# Editing a minibinder against a BLUF domain protein

The binder covers a surface made of a helix near the target's C-terminus and the loops preceding it, where aromatic and aliphatic side chains lie among charged ones. The target is a BLUF domain-containing protein from a Calditrichota bacterium.

Target sequence: MALVQLLYTSKISGKIGMADLTQIKDAAANHNPPLGISGMLCFGEGYFLQVLEGDAVIVNKHYQRISADPRHTDLVLLDYSHITKRNFHNWHMGHFNLNQLKEGLILKYATVAHFQPEKMHPQSALEFLIELSKYLENEH

Starting binder: SREFKSAEEQYEVALELVRERAKKNGVSDKQTKELLEKVKKGFEEMKRTGYVFTFLIAFRDKNGKVVDPIVITFQQ

Modelled complex:
């Protein structure tokens, strides 16, 4: 059994409403535990950024299903790594909307800074999701 | 909020913000130095590679509760 970590970004298609978000959360809650999938899904500003952890065969098949989902397009696989230890073991799939970050100092270039995960260094994107998971775990 | 005209301005303000929030939350000098080195490395890698580097930094209060999150983004 090969433990892998798959990181991807995609552009959100058209009309994603609250019903779609609920369905995504419910599907993860029902399907990820028996499959041994853990990870984090972050979304905002028209993008998804997601990390999946689990058995390589299962994760690869799961990514194929995700790739076929019409609710997003323009998928970019940012990283696919064999790992020895999970980073998201407490999360069958954490979910985070970027609009939920409290007021903080955001450092911007001369233009408005935008969430652009397709331009993020893969390691920076991964570390961002790891820190996000820690933040969410300690919010309660 | 503040817009910056150069990457070097982003870097200097990011360092000052981390120092200020670390001091506010009682972070040790050693841990503060480690955070600053992480930010510095991210800035240097952004300059070298052209990739966007984004950091979420949060602190813990006396009770261990996560407080004062900041998001720092370095980009060309």

All structures and binding outcomes here come from computer prediction, with nothing measured experimentally.

The binder has 76 residues, and every edit is made to it. All target residues named below have higher numbers. Each trial modifies the incumbent, the best design so far, and is compared with it.

## The binder's loop at 51 and its strands

Trial 1. What does Met46→Phe + Tyr51→Phe do, in the second helix and the following loop?

Prediction: Affinity falls, and the model cannot place the binder reliably. Tyr51 lies against the target's Met120 and His121, while Met46 has no lasting target contact. Either the missing hydroxyl or the bulkier helix residue could be responsible.

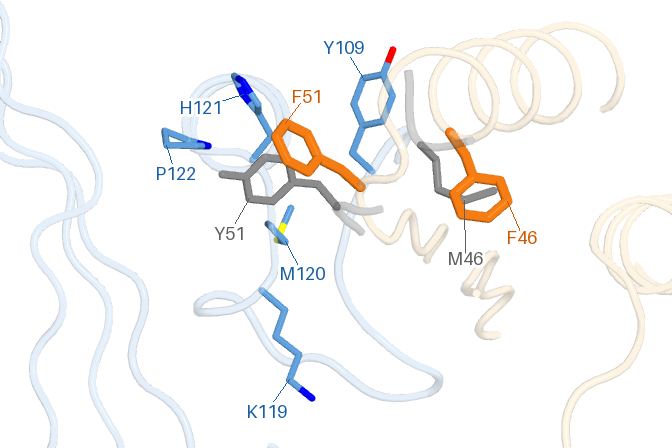
Tyr51→Phe and Met46→Phe with target Lys119, Met120 and His121, showing old side chains in gray, new ones in orange and target residues in blue. Here and below, any dashes link polar atoms that lie close in one sampled model; the text follows the consensus of the predictions, so the two can differ.

Trial 2. How does Arg60→His + Phe74→Tyr, in the first and third strands, fare?

Prediction: The modelled interaction gets weaker, with an uncertain pose. Neither original residue touches the target consistently, so the contacts offer no explanation.

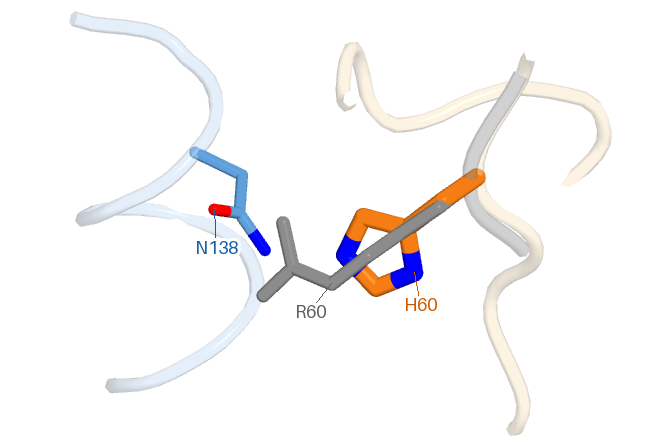
Arg60→His with target Asn138.

Trial 3. What happens with Tyr51→Asn in the loop?

Prediction: Binding is reduced, and no dependable pose emerges. Asparagine is probably too short to replace the ring's contact with Met120 and His121.

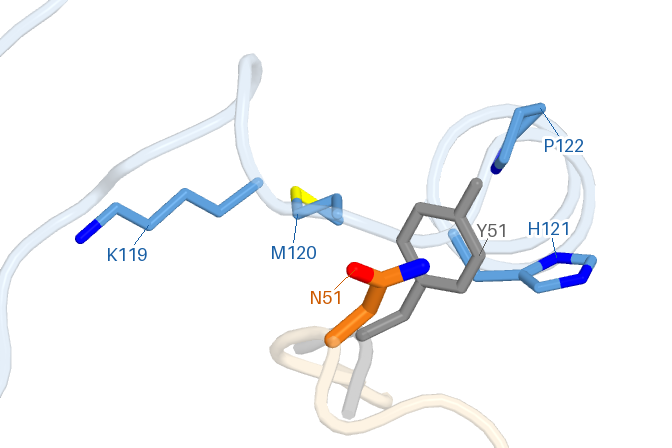
Tyr51→Asn, laid onto the earlier pose, with target Met120 and His121.

Trial 4. What follows from Ala58→Arg in the first strand?

Prediction: Affinity rises, making this the incumbent. Alanine made no lasting contact. In a shifted pose, arginine forms a salt bridge with Glu131 and rests against Lys134 and Tyr135. Those gains apparently outweigh the nearby like charge of Lys134.

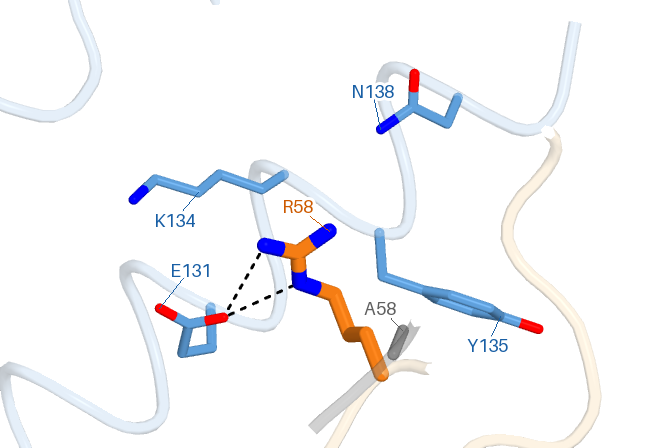
Ala58→Arg with target Glu131, Lys134 and Tyr135.

Trial 5. What about Tyr51→Arg in the loop?

Prediction: Binding is essentially unchanged, so the incumbent stays. Tyrosine now touches only His121. Arginine lies along Lys119, Met120 and His121 and hydrogen-bonds to the backbone of the first two. Its length and polar tip may compensate for the lost ring.

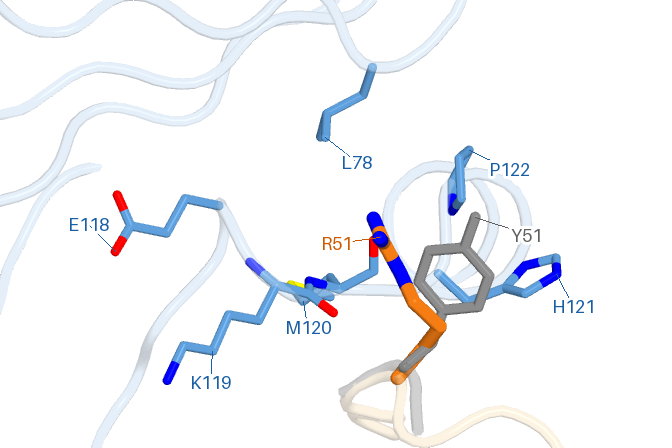
Tyr51→Arg with target Lys119, Met120 and His121.

Trial 6. How does Ile72→Ser, in the third strand, compare?

Prediction: The binder is far less likely to bind, by the model, and its placement is uncertain. Ile72 has no steady partner on the target. Isoleucine favors strands more than serine does, so the cost may lie in the binder's own structure.

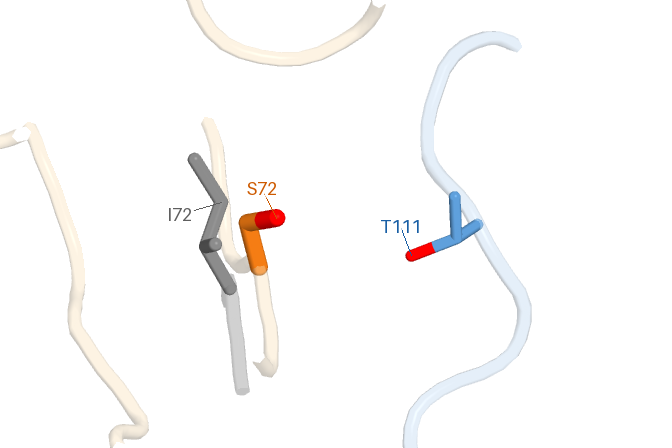
Ile72→Ser with target Thr111.

## The face along the target's helix

Trial 7. What does Leu56→Ala do in the first strand?

Prediction: Affinity falls sharply, leaving no trustworthy pose. Leucine sits against Phe128, Glu131 and Leu132. A methyl group probably cannot fill this largely hydrophobic patch.

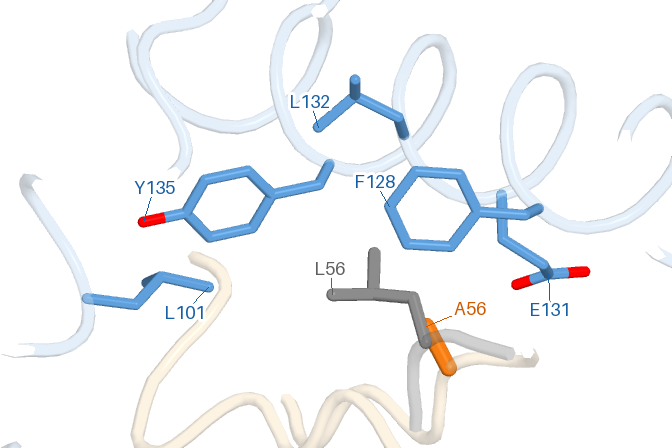
Leu56→Ala, laid onto the earlier pose, with target Phe128, Glu131 and Leu132.

Trial 8. What comes of Leu56→Glu + Arg58→Trp, both in that strand?

Prediction: Binding is greatly reduced, and the pose is unresolved. Glutamate would put a negative charge beside Glu131 and the hydrophobic patch, while tryptophan cannot keep arginine's salt bridge. Both are plausible costs, and this trial cannot separate them.

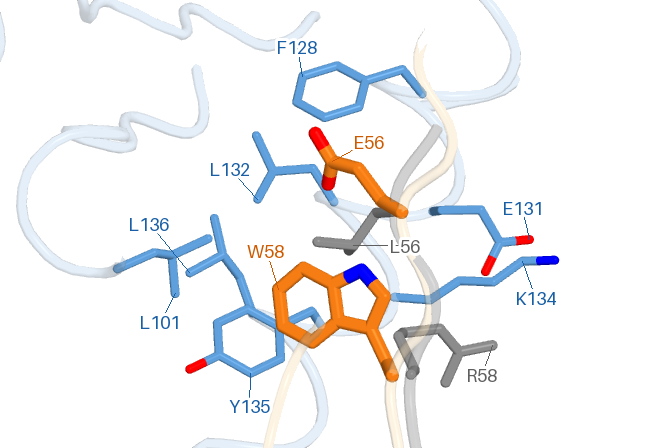
Leu56→Glu and Arg58→Trp, laid onto the earlier pose, with target Phe128, Glu131, Leu132 and Tyr135.

## Contacts around the target's loops

Trial 9. What is the effect of Val52→Ala + Ile70→Gln, in the loop and third strand?

Prediction: The modelled interaction gets stronger, and both edits carry forward. Ala52 keeps valine's contact and backbone hydrogen bond with Lys119, but loses Met120 and the backbone bond to His121. Position 70 trades a glancing contact with Tyr109 for one with Leu105.

The pose shifts. Lys38 gains a salt bridge with Glu131, Leu56 gains a backbone hydrogen bond to it, and Tyr51 regains Met120. Meanwhile Phe53 leaves His121, Leu56 leaves Phe128, and Thr54 loses its bond to Ser124. The benefit may come from this reseating, with neither edit separately credited.

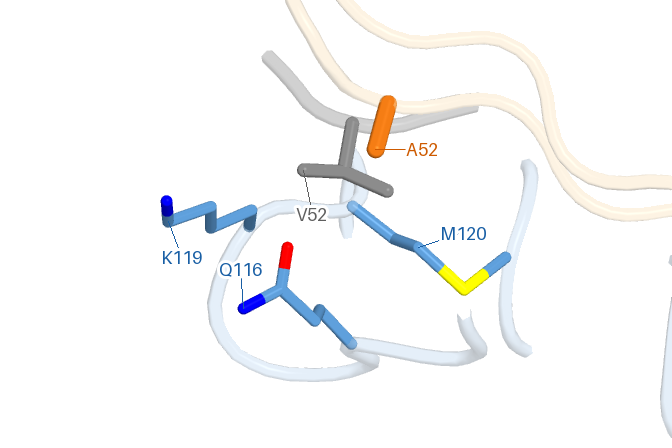
Val52→Ala with target Gln116, Lys119 and Met120.

Trial 10. How does Gln10→Asn + Val66→Ile, in the first helix and second strand, fare?

Prediction: Affinity stays about level, and the edits are dropped. Gln10 grazed Ala113, whereas asparagine meets Val112. Isoleucine touches Tyr135 just as valine did. The shifted pose costs Phe4 its contacts with Val112 and Ala113, so gains and losses may cancel.

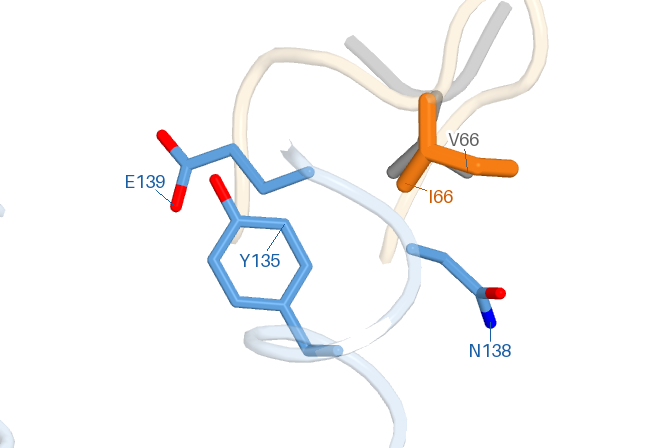
Val66→Ile with target Tyr135, Asn138 and Glu139.

Trial 11. What happens with Tyr51→Gln in the loop?

Prediction: The modelled interaction gets much weaker, without a convincing pose. Tyrosine was resting on Met120 and His121. Since arginine was tolerated and asparagine was not, polarity alone seems insufficient, and size or reach may matter.

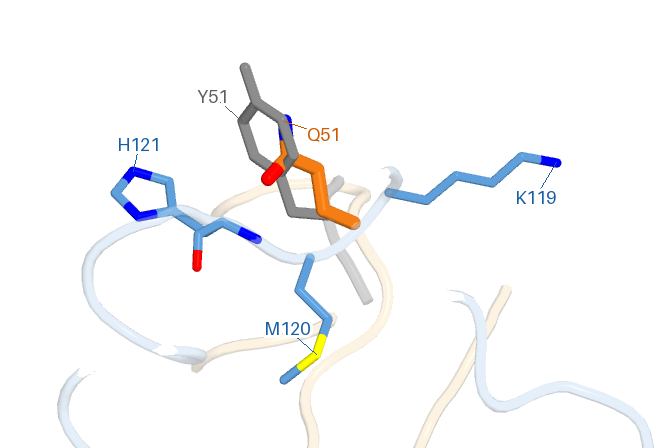
Tyr51→Gln with target Lys119, Met120 and His121.

Trial 12. What follows from Gln10→Lys + Arg60→Tyr, in the first helix and first strand?

Prediction: Affinity drops steeply, and the binder's position is uncertain. Gln10 only brushes Ala113 and Arg60 has no steady partner, so the contacts explain little. Both trials replacing Arg60 lose ground, but each includes another edit.

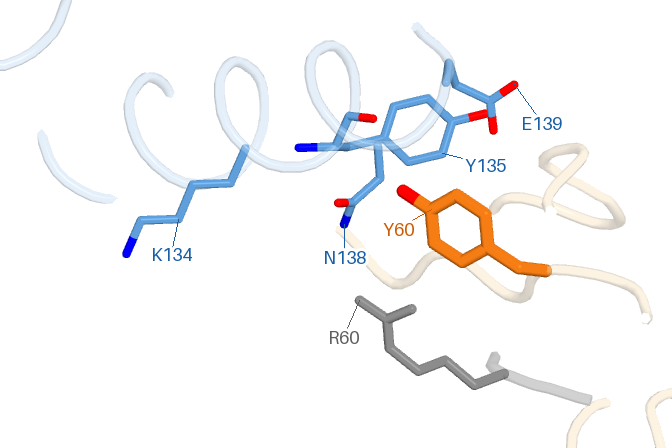
Arg60→Tyr, laid onto the earlier pose, with target Tyr135, Asn138 and Glu139.

Trial 13. What does Val13→Tyr + Phe53→Lys do, in the first helix and first strand?

Prediction: Binding is improved, and this pair joins the incumbent. Val13 touched Tyr109, while tyrosine reaches Val112. Phe53 merely leaned on Ser124, whereas lysine hydrogen-bonds to it and forms a salt bridge with Glu127, seemingly a better match for this polar spot. As the pose shifts, Ile72 gains Val112 and Phe4 loses Ala113 and His114. Each edit's share is unknown.

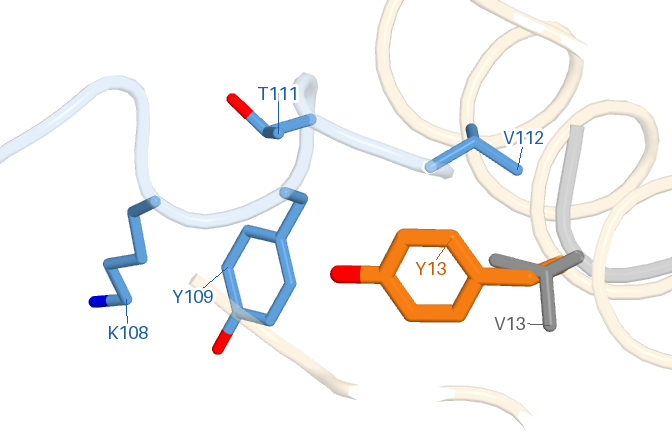
Val13→Tyr with target Tyr109, Thr111 and Val112.

## The binder's third strand and other contacts

Trial 14. How does Phe74→Tyr, in the third strand, fare alone?

Prediction: The edit is expected to reduce affinity. Neither ring makes a steady target contact in this comparison, and Val71 even gains Tyr109, so the contacts do not explain the loss.

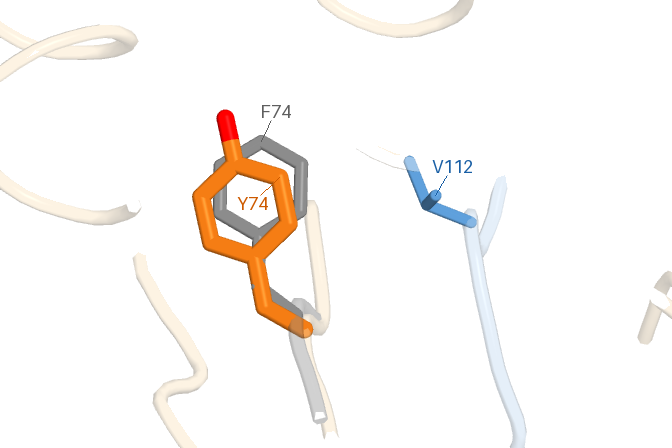
Phe74→Tyr with target Val112.

Trial 15. What about Pro69→Val + Val71→Thr, in the third strand and the loop before it?

Prediction: Binding is strongly reduced. Val69 keeps proline's contact with Tyr135 and adds Leu107 and Tyr109. Thr71 retains Leu98 and Phe128 but loses Phe96. A hydroxyl in that hydrophobic cluster could be costly, as could losing proline's rigidity.

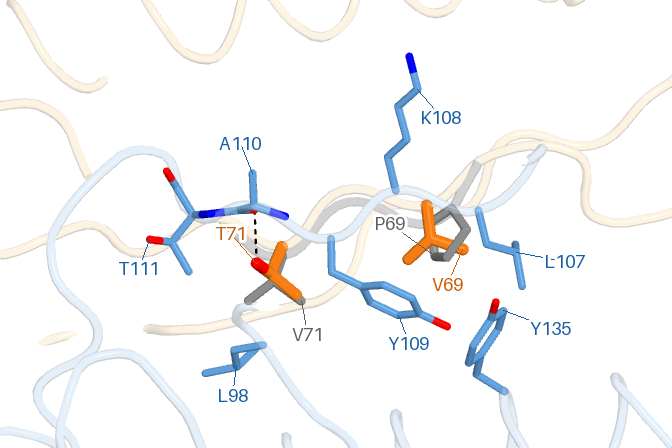
Val71→Thr and Pro69→Val with target Leu98, Leu107, Tyr109 and Tyr135.

Trial 16. What comes of Gln75→Lys in the binder's tail?

Prediction: The edit is expected to enhance affinity and is kept. Like glutamine, lysine touches Ala113 and hydrogen-bonds to Gln116, but it also lies against Gln116. Its longer chain may supply the benefit, as no salt bridge appears.

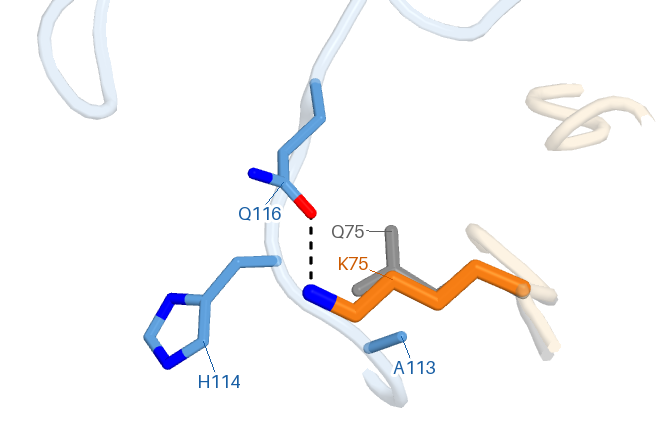
Gln75→Lys with target Ala113, His114 and Gln116.

Trial 17. What does Phe4→Ala + Lys53→Asn do, near the N-terminus and in the first strand?

Prediction: Affinity falls a long way. Phe4 rested on Val112, while alanine only grazes Thr111. Asn53 just brushes Ser124, losing lysine's hydrogen bond and the Glu127 salt bridge. Ile72 also loses Val112, and Thr73 its backbone bond to Ala113. New contacts from Leu17 to Tyr109, and from Glu20 to Lys108 and Tyr109, apparently cannot compensate. Either edit could dominate.

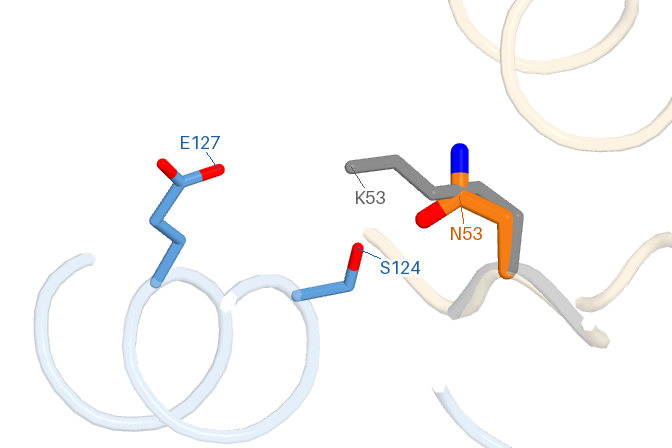
Lys53→Asn with target Ser124 and Glu127.

## What this target wants from a binder

The best design comes from trial 16 and carries Val13→Tyr + Val52→Ala + Phe53→Lys + Ala58→Arg + Ile70→Gln + Gln75→Lys. Its predicted binding is far better than the starting design's, and its interface is modelled with confidence.

Final binder: SREFKSAEEQYEYALELVRERAKKNGVSDKQTKELLEKVKKGFEEMKRTGYAKTFLIRFRDKNGKVVDPQVITFKQ

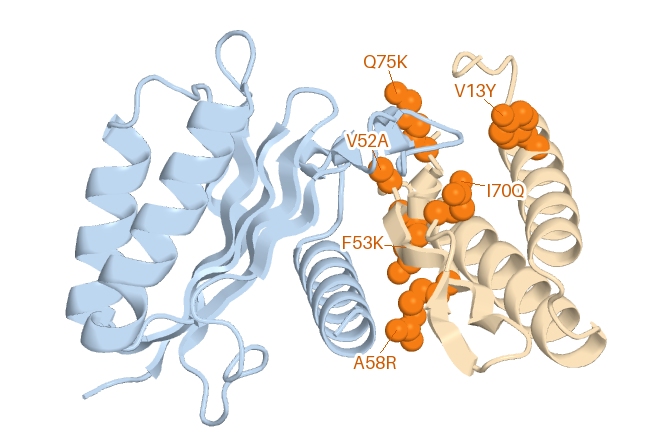
The final complex, with the target in pale blue, the binder in pale orange and side chains that differ from the start as orange spheres.

The predictions favor hydrophobic side chains at the center: Leu56 against Leu132 and Tyr135, and Val71 among Phe96, Leu98, Tyr109 and Phe128. The third strand pairs with the target's backbone through Val71 and Thr73, while Phe4, Tyr13, Ile72 and Phe74 surround Val112 in the final model.

Around this center, they favor long, positively charged residues: Lys53 at Ser124 and Glu127, Lys38 at Glu131, and Lys75 at Gln116. Arg58 ends up against Tyr135, alongside Val66 and Pro69, without its earlier salt bridge. Position 51, beside Met120 and His121, suits tyrosine and tolerates arginine.

The predictions argue against alanine at 56, serine at 72, amides at 51 and tyrosine at 74. Evidence against acid at 56, threonine at 71, and shortening 4 or 53 is less direct, because those edits came in pairs.